Mutating an antibody Fv against a bacterial glyoxalase/bleomycin resistance protein/dioxygenase

Our target was a bacterial glyoxalase/bleomycin resistance protein/dioxygenase: MIRPIPEGYHSVTPMFMFKDCRKAIEFYKMAFGAQERYAMPGPDGNGVMHAEVQVGDSIIMMGDEFPQQNCKSAESIGGSPVSFYLYVENVDAAFRRAVEAGATVEMEVQEMFWGDRAGSLRDPFGYNWMLATHTREPSPEEIREGAKEAFSQMDKG

The starting Fv, with its heavy chain (HC) and light chain (LC) each numbered sequentially, was: VH: QVQLEQSGAEVKKPGSSVKVSCKASGPSIFDYAISWVRQAPGQGLEWMGRIVPVIEVANYAQKFQGRVTFTADKSTATSYMELRSLKSEDTAVYYCARHGSMDEYSAMDVWGLGTTVTVSS VL: DIVMTQSPLSLPVIPGEPASISCRSSQSLLSGEGKNFLDWYLQKPGQSPQLLIYLASKRASGVPDRFSGSGSGTDFTLTISRVEAEDVGVYYCLQGFQVTGRTFGGGTKLEIK

Computed backbone of the complex, before any changes:
């Protein structure tokens, strides 16, 4: 029986491109506890044409960039418009683990008005990550009030 | 007992540079993070910075930013510390130290024997 | 920069008696998960430093149980319940709270009277 959505995958499954995908695999193993599912070399036996890692319940597809076919890395573009939101059991531990593995802190872990304890990182390859643990279920009114307070602080700056 | 093997003692002139190597006698340093720590004669320990060799990402203490570079060579499983524009106050013993692979925290659990660098005219 | 202050600078002891070494940090080393990122190292005469205690209170492998660490936040103590001659050397605390800005204390020299 062929499943249209393969077992273990989700309808939206991210695909990341890298200048050096092998280094990225090693980083995600250290930083996020990723498990390498497999890695397929290029036609000449070098590099990584396609790889997949498991992070929590999610599969991330990865590969060396292919600029001629518009498969460019964040490094080649000079940034990424996408941020990945990673839920973890304990964000304080996970955030520190990622920084120890080589990520750069963009925002320290703090309580957010939408009920997450969260912090943000840039990985060594130019991709953005928000790590979070869901800690509260605020009411819609609490969210609205928290959002107003957040905007008020931005206006004072 | 695992130890980190470091290159031999060096005598250098002011203004020159020094490159000290670090390699494990057991599990490869590419499985761990490596710190560099120095100790001037009669002084305490001073943390210089840290490298993650497998991805070659390094962070340096503010005092050394711009003067020190950490590198790693996968083919020889060796990490290096290069300190440039040497001054007499850089005379010290330089240690590499391996951070442990612990679930929650990585302390410097294995140390090299140290490399004496003497800077004199 | 987190400043680490050790006391005393020198600690003469009689073998068989207890010893305590203090370490204070300029800001809290307690993480949001309740861990104190404070390590203790011993450098015996003529040797490389060796890890004794990590996370304020956990003994490293092979370290005798006469060594213990305690404290939280900004105040930490290394205790030796019964000092032995082999314990002489300089003891350093290290904060690991700042992954990219680790700092050592100034050291405490333990000597036999």
């Amino acid at each position: 029986m062929i499943r249209p959505i393969p077992e273990g995958y989700h309808s939206v499954t991210p695909m990341f491109m890298f200048k050096d995908c092998r280094k990225a695999i090693e980083f995600y193993k250290m930083a996020f506890g990723a498990q390498e599912r497999y890695a397929m070399p290029g036609p000449d036996g070098n590099g990584v044409m396609h790889a997949e890692v498991q992070v929590g319940d999610s599969i991330i597809m990865m590969g060396d960039e292919f600029p001629q076919q518009n498969c460019k890395s964040a490094e080649s573009i000079g940034g990424s418009p996408v941020s990945f939101y990673l839920y973890v059991e304990n964000v304080d531990a996970a955030f520190r683990r990622a920084v120890e593995a080589g990520a750069t802190v963009e925002m320290e872990v703090q309580e957010m008005f939408w009920g997450d304890r969260a912090g943000s990182l840039r990985d060594p390859f130019g991709y953005n990550w928000m790590l979070a643990t869901h800690t509260r279920e605020p009411s819609p009114e609490e969210i609205r009030e928290g959002a107003k307070e957040a905007f008020s602080q931005m206006d004072k700056g | 007992q695992v130890q980190l093997e470091q290159s031999g003692a060096e005598v250098k002139k002011p203004g020159s540079s020094v490159k000290v190597s670090c390699k494990a006698s057991g599990p490869s340093i590419f499985d761990y993070a490596i710190s560099w720590v120095r100790q001037a004669p009669g002084q305490g320990l001073e943390w210089m910075g840290r490298i993650v060799p497998v991805i070659e990402v390094a962070n340096y203490a503010q005092k050394f930013q711009g003067r020190v570079t950490f590198t790693a060579d996968k083919s020889t499983a060796t990490s290096y510390m290069e300190l440039r524009s040497l001054k007499s106050e850089d005379t010290a013993v330089y240690y590499c130290a391996r951070h442990g692979s612990m679930d929650e925290y990585s302390a410097m659990d294995v140390w090299g024997l140290g490399t004496t660098v003497t800077v004199s005219s | 920069d987190i400043v680490m202050t050790q006391s005393p600078l020198s600690l003469p002891v009689i073998p068989g008696e207890p010893a305590s070494i203090s370490c204070r940090s300029s800001q809290s080393l307690l993480s949001g998960e309740g861990k104190n990122f404070l390590d203790w190292y011993l450098q015996k005469p003529g040797q490389s430093p060796q890890l004794l205690i990590y996370l304020a209170s956990k003994r490293a492998s092979g370290v005798p149980d006469r060594f213990s660490g305690s404290g939280s936040g900004t105040d930490f103590t290394l205790t030796i319940s019964r000092v032995e001659a082999e314990d002489v050397g300089v003891y350093y605390c290290l904060q690991g709270f700042q992954v990219t800005g680790r700092t050592f204390g100034g050291g405490t020299k333990l000597e036999i009277k």

Every structure here came from a model, and every effect on binding was predicted from those structures rather than measured.

The first mutant was LC T100->N, in CDR-L3, where the threonine had no consistent contact with the target. Once it was in the sequence, predicted affinity was higher. The asparagine only grazed target V99, and LC R102 lost its salt bridge to target E100, so the contacts did not explain the gain. This mutant became the baseline, the best design so far and the one to build on.

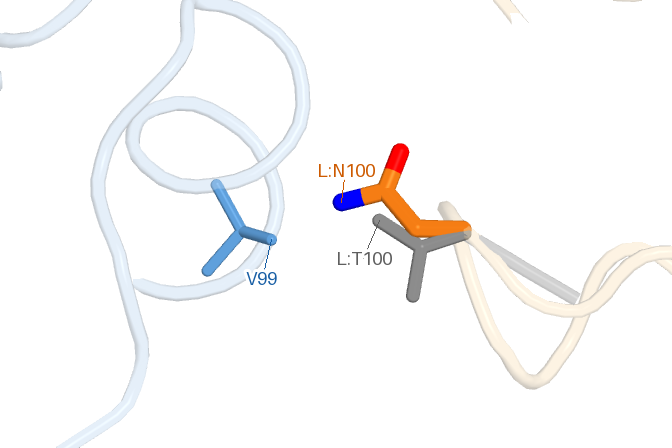
LC T100->N beside target V99, with the old side chain in gray, the new one in orange and the target in blue. Each close-up shows one of several predicted models, with close polar atoms joined by dashes; the text counts only contacts that most of the models share.

Next door came LC V99->F, replacing a valine that rested against target R96, V99 and E100. Given this mutation, the model expected greatly diminished binding. It could not settle on a reliable pose, so there were no new contacts to read. Perhaps the ring could not reproduce the fit of the compact valine.

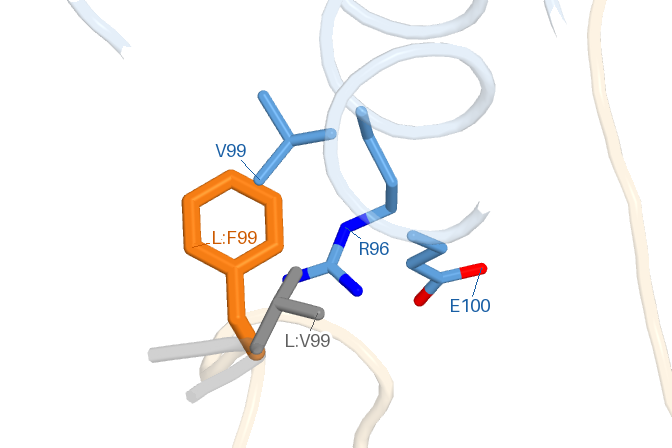
LC V99->F with target R96, V99 and E100.

Then came a pair, HC Y105->D/LC G96->W. The CDR-H3 tyrosine lay against target R96, and the CDR-L3 glycine hydrogen-bonded to that arginine through its backbone. The pair made predicted binding much weaker. The tryptophan kept the backbone bond and leaned on the arginine, but the aspartate found no lasting partner, and LC V99 came away from target R96 and E100. New polar contacts elsewhere, including salt bridges to target E100, apparently could not repay the lost packing.

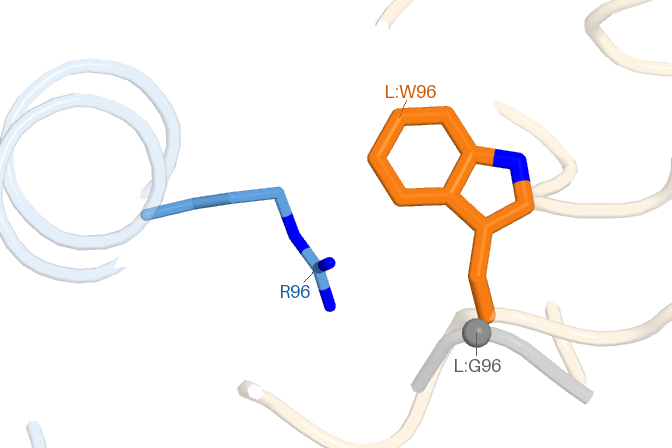
LC G96->W with target R96.

LC G96->Y changed only that glycine, with its backbone bond to target R96. After this mutation, the binder was predicted to hold on far more loosely than the baseline did. No trustworthy pose emerged. A likely reading was that this part of the loop needed the small size or backbone freedom of glycine, which would fit the tryptophan result too.

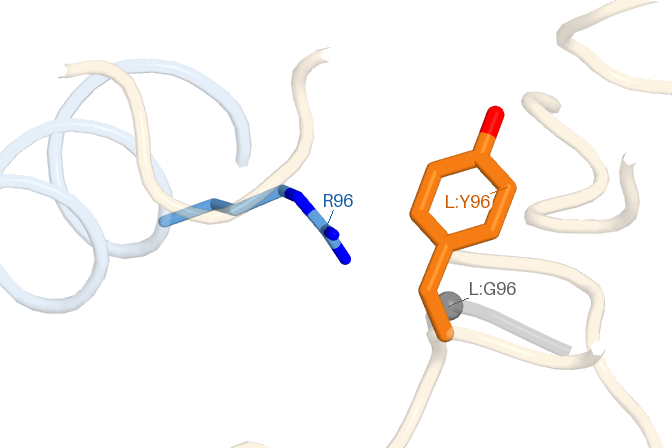
LC G96->Y laid onto the earlier design's pose, with target R96.

HC R50->S/Y105->K replaced the tyrosine against target R96 along with a CDR-H2 arginine that lay on target E100 and hydrogen-bonded to its backbone. Taken together, these mutations appeared in the model to disfavor binding strongly. Neither new residue kept a stable contact, and the binder shifted on the target. Serine was probably too short to stand in for arginine, and lysine may have been unwelcome near the positive target R96, but the two effects could not be separated.

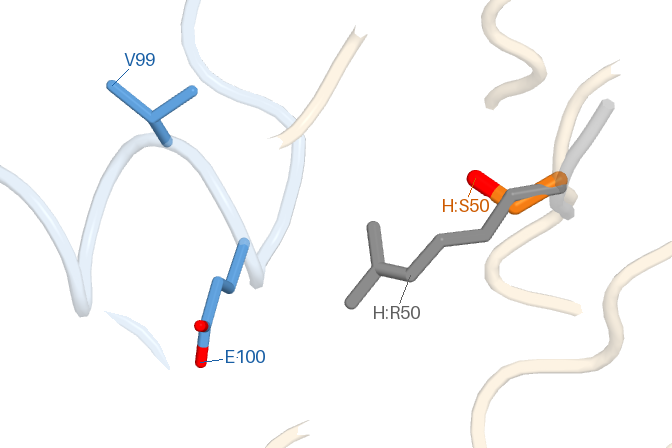
HC R50->S with target V99 and E100.

In HC Y105->S/S106->R, the same tyrosine changed alongside a serine that hydrogen-bonded to target E100. With this pair, the prediction was that the Fv would bind about the same. The new serine only brushed target R96, while the arginine lay against target E100 without the hydrogen bond. Either the old contacts were dispensable or the new packing made up for them. The baseline still carried only LC T100->N.

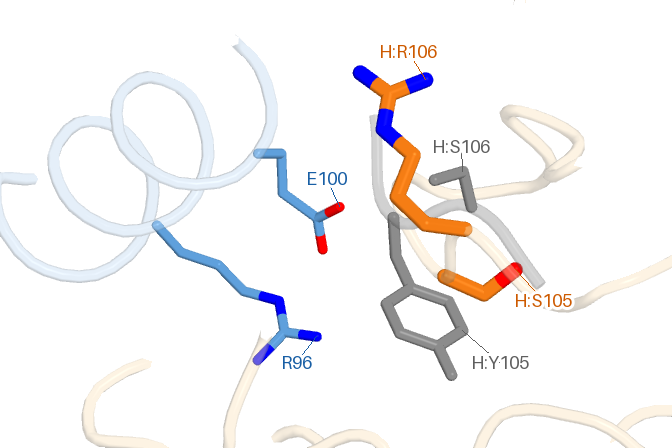
HC Y105->S/S106->R with target R96 and E100.

The next mutant was HC M102->F/LC E33->D. The CDR-H3 methionine had no persistent contact, and the CDR-L1 glutamate sat against target D92 and A93. Once both mutations were in, computed affinity was higher. The phenylalanine settled against target M30, E100 and A101, while the shorter aspartate touched target N90 and D92 and hydrogen-bonded to the asparagine. Covering a partly nonpolar patch with a ring could have helped, as could the new bond. Both went into the baseline.

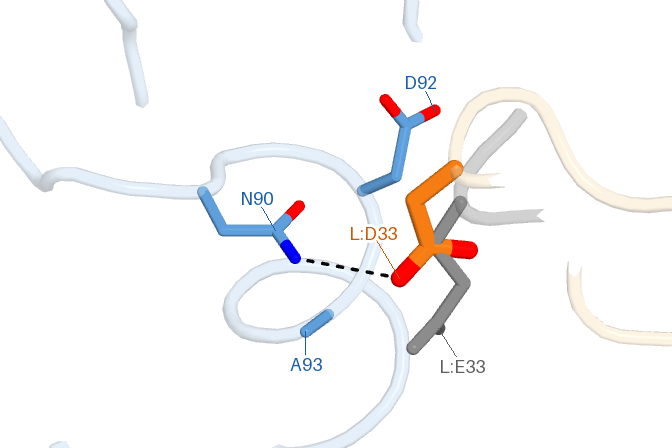
LC E33->D with target N90, D92 and A93.

HC V57->I/S106->T slightly enlarged a CDR-H2 valine touching target P124 and the serine bonded to target E100. Given these mutations, the model expected essentially unaltered binding. Isoleucine met the same proline, and threonine lost regular contact with the target. This suggested that the serine's hydrogen bond was worth little, and neither mutation was kept.

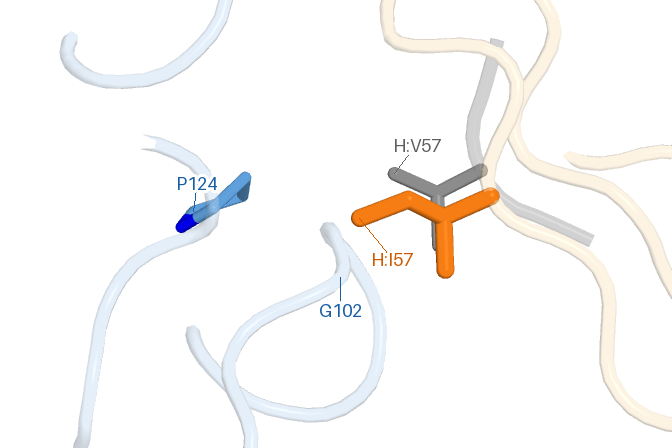
HC V57->I with target G102 and P124.

HC S106->Q/LC V99->Y returned to that serine and to the valine nestled against target R96, V99 and E100. The pair made modelled binding weaker. Glutamine hardly reached target E100, but tyrosine spread across target F95, R96, V99 and V105 and hydrogen-bonded to target E108, and HC E104 gained a salt bridge to target R97. So why the decline? Elsewhere, HC V54 and F102 let go of target M30, and HC V57 left target P124. Accommodating the ring may have pulled the heavy chain off its nonpolar contacts.

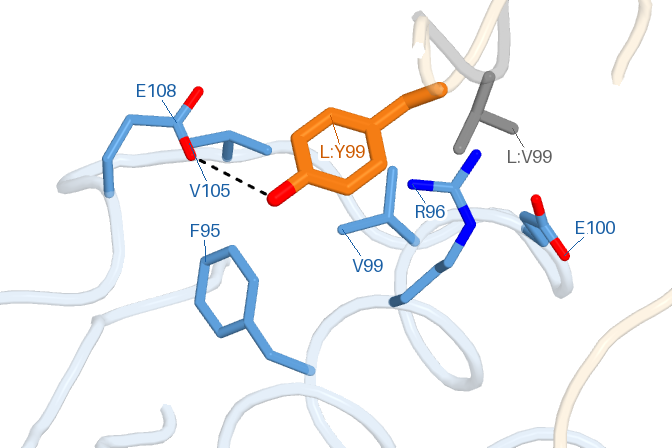
LC V99->Y with target F95, R96, V99, E100, V105 and E108.

HC S106->A simply removed the hydroxyl of the serine bonded to target E100. Afterward, the binder was expected to hold on about as tightly as the baseline did. Alanine made only glancing contact with the glutamate, and with no second mutation involved, this was cleaner evidence that the bond contributed little. The baseline stayed as it was.

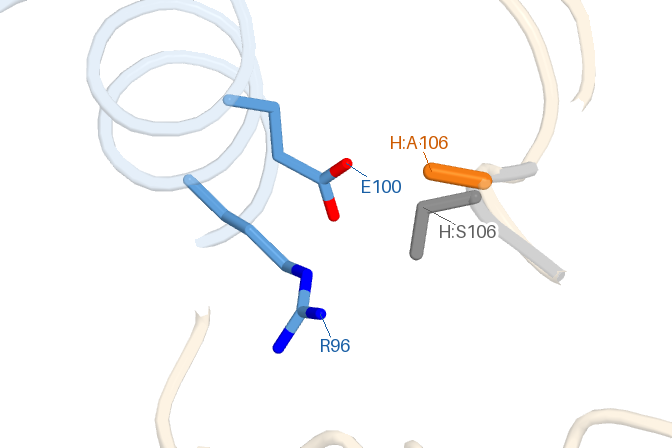
HC S106->A with target R96 and E100.

In HC I55->Y/LC G32->H, the original CDR-H2 isoleucine lay against target K23 and F27 on a helix, while the CDR-L1 glycine skimmed target D92 and R117. Taken as a pair, the mutations appeared to disfavor predicted binding heavily. The model could not place the binder with confidence. Crowding against the helix was plausible, but so was a penalty for replacing the glycine.

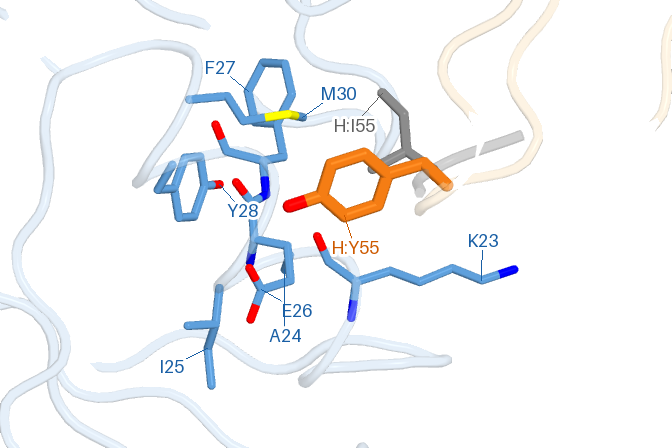
HC I55->Y laid onto the earlier design's pose, with target K23, A24, I25, E26, F27, Y28 and M30.

LC D33->K/F97->E replaced the aspartate that met target N90 and D92, and a CDR-L3 phenylalanine whose backbone bonded to target R96. With these mutations, the model suggested, the Fv would likely bind worse. Lysine touched target D92 but formed no salt bridge and lost the bond to target N90, while glutamate preserved the backbone bond. The cost could have come from the missing hydrogen bond, the missing ring, or both.

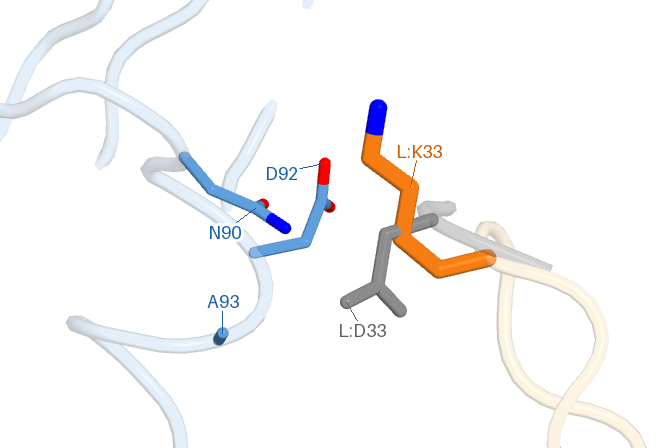
LC D33->K with target N90, D92 and A93.

HC I55->W/LC G32->E revisited the isoleucine on target K23 and F27 and the glycine near target D92 and R117. Once these were in the sequence, predicted affinity was far lower. Again there was no dependable pose. Both mutants at these positions combined a large aromatic with loss of the glycine, so the responsible change remained unknown.

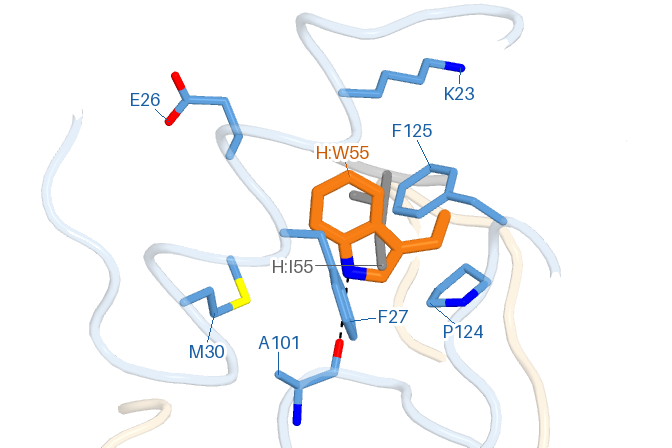
HC I55->W with target K23, E26, F27, M30, A101, P124 and F125.

HC D103->T altered a CDR-H3 aspartate in faint contact with target R97. Given this mutation, the model expected binding to stay much the same. Threonine lightly touched target R97 and E100, HC E104 reached target A93, and HC S106 lost its bond to target E100. The aspartate's charge seemed to matter little, and the mutation was not carried forward.

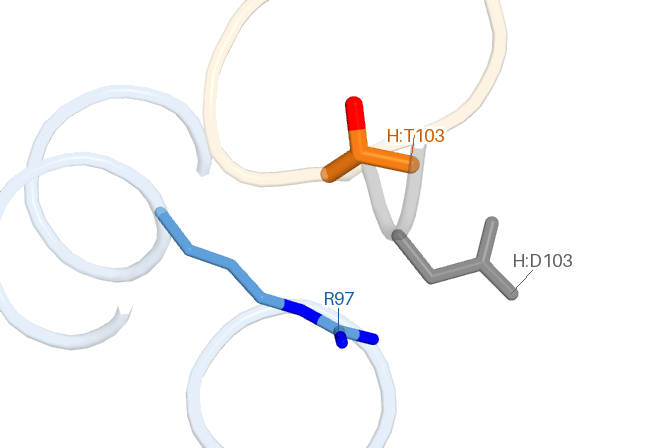
HC D103->T with target R97.

HC V54->K/LC F97->Y replaced a CDR-H2 valine resting on target E26 and M30, and the phenylalanine whose backbone bonded to target R96. The pair made predicted binding stronger. Lysine gave up target M30 but stayed against target E26 and formed a salt bridge with it, while tyrosine kept the backbone bond. The charge pairing was the likelier explanation, though neither mutation was tried alone. Both joined the baseline.

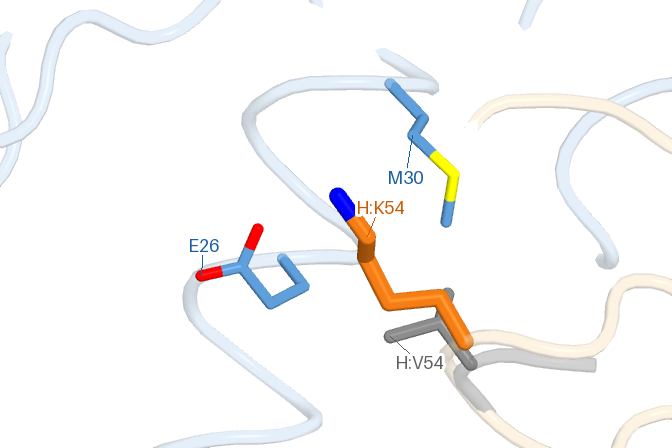
HC V54->K with target E26 and M30.

The best design overall therefore carried HC V54->K/M102->F and LC E33->D/F97->Y/T100->N. Its interface was modelled with confidence, and it was predicted to bind far better than the starting Fv. Its sequence was: VH: QVQLEQSGAEVKKPGSSVKVSCKASGPSIFDYAISWVRQAPGQGLEWMGRIVPKIEVANYAQKFQGRVTFTADKSTATSYMELRSLKSEDTAVYYCARHGSFDEYSAMDVWGLGTTVTVSS VL: DIVMTQSPLSLPVIPGEPASISCRSSQSLLSGDGKNFLDWYLQKPGQSPQLLIYLASKRASGVPDRFSGSGSGTDFTLTISRVEAEDVGVYYCLQGYQVNGRTFGGGTKLEIK

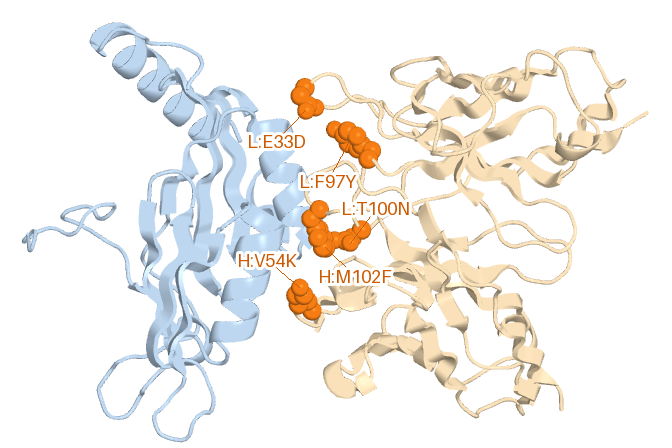
The whole final complex, with the target in pale blue, the binder in pale orange and the side chains that differ from the start as orange spheres.

So what did this target want? The predictions favored a binder centered on the helical target residues R96 and E100. The arginine was held by backbone bonds from LC G96 and Y97 and by packing from LC F37, LC V99 and HC Y105, while the long HC R50 reached the glutamate's backbone. They also favored nonpolar cover over target F27, M30, A101 and P124, supplied by aliphatic HC V52, I55 and V57 and an aromatic ring at HC 102. Around these sat matching polar partners: a short aspartate at LC 33 for target N90, lysine at HC 54 for target E26, and HC E56 in a salt bridge with target K23. Asparagine was preferred at LC 100 for no evident reason, and HC 103 and 106 tolerated change.

The predictions argued against aromatic rings at LC 96 and 99, where glycine and valine did better. Less certainly, because the mutations came in pairs, they disfavored large rings at HC 55, replacing LC G32, shortening HC R50, lysine at LC 33, glutamate at LC 97, and a charge at HC 105. They also suggested that added contacts in one loop were a poor trade when packing elsewhere came undone.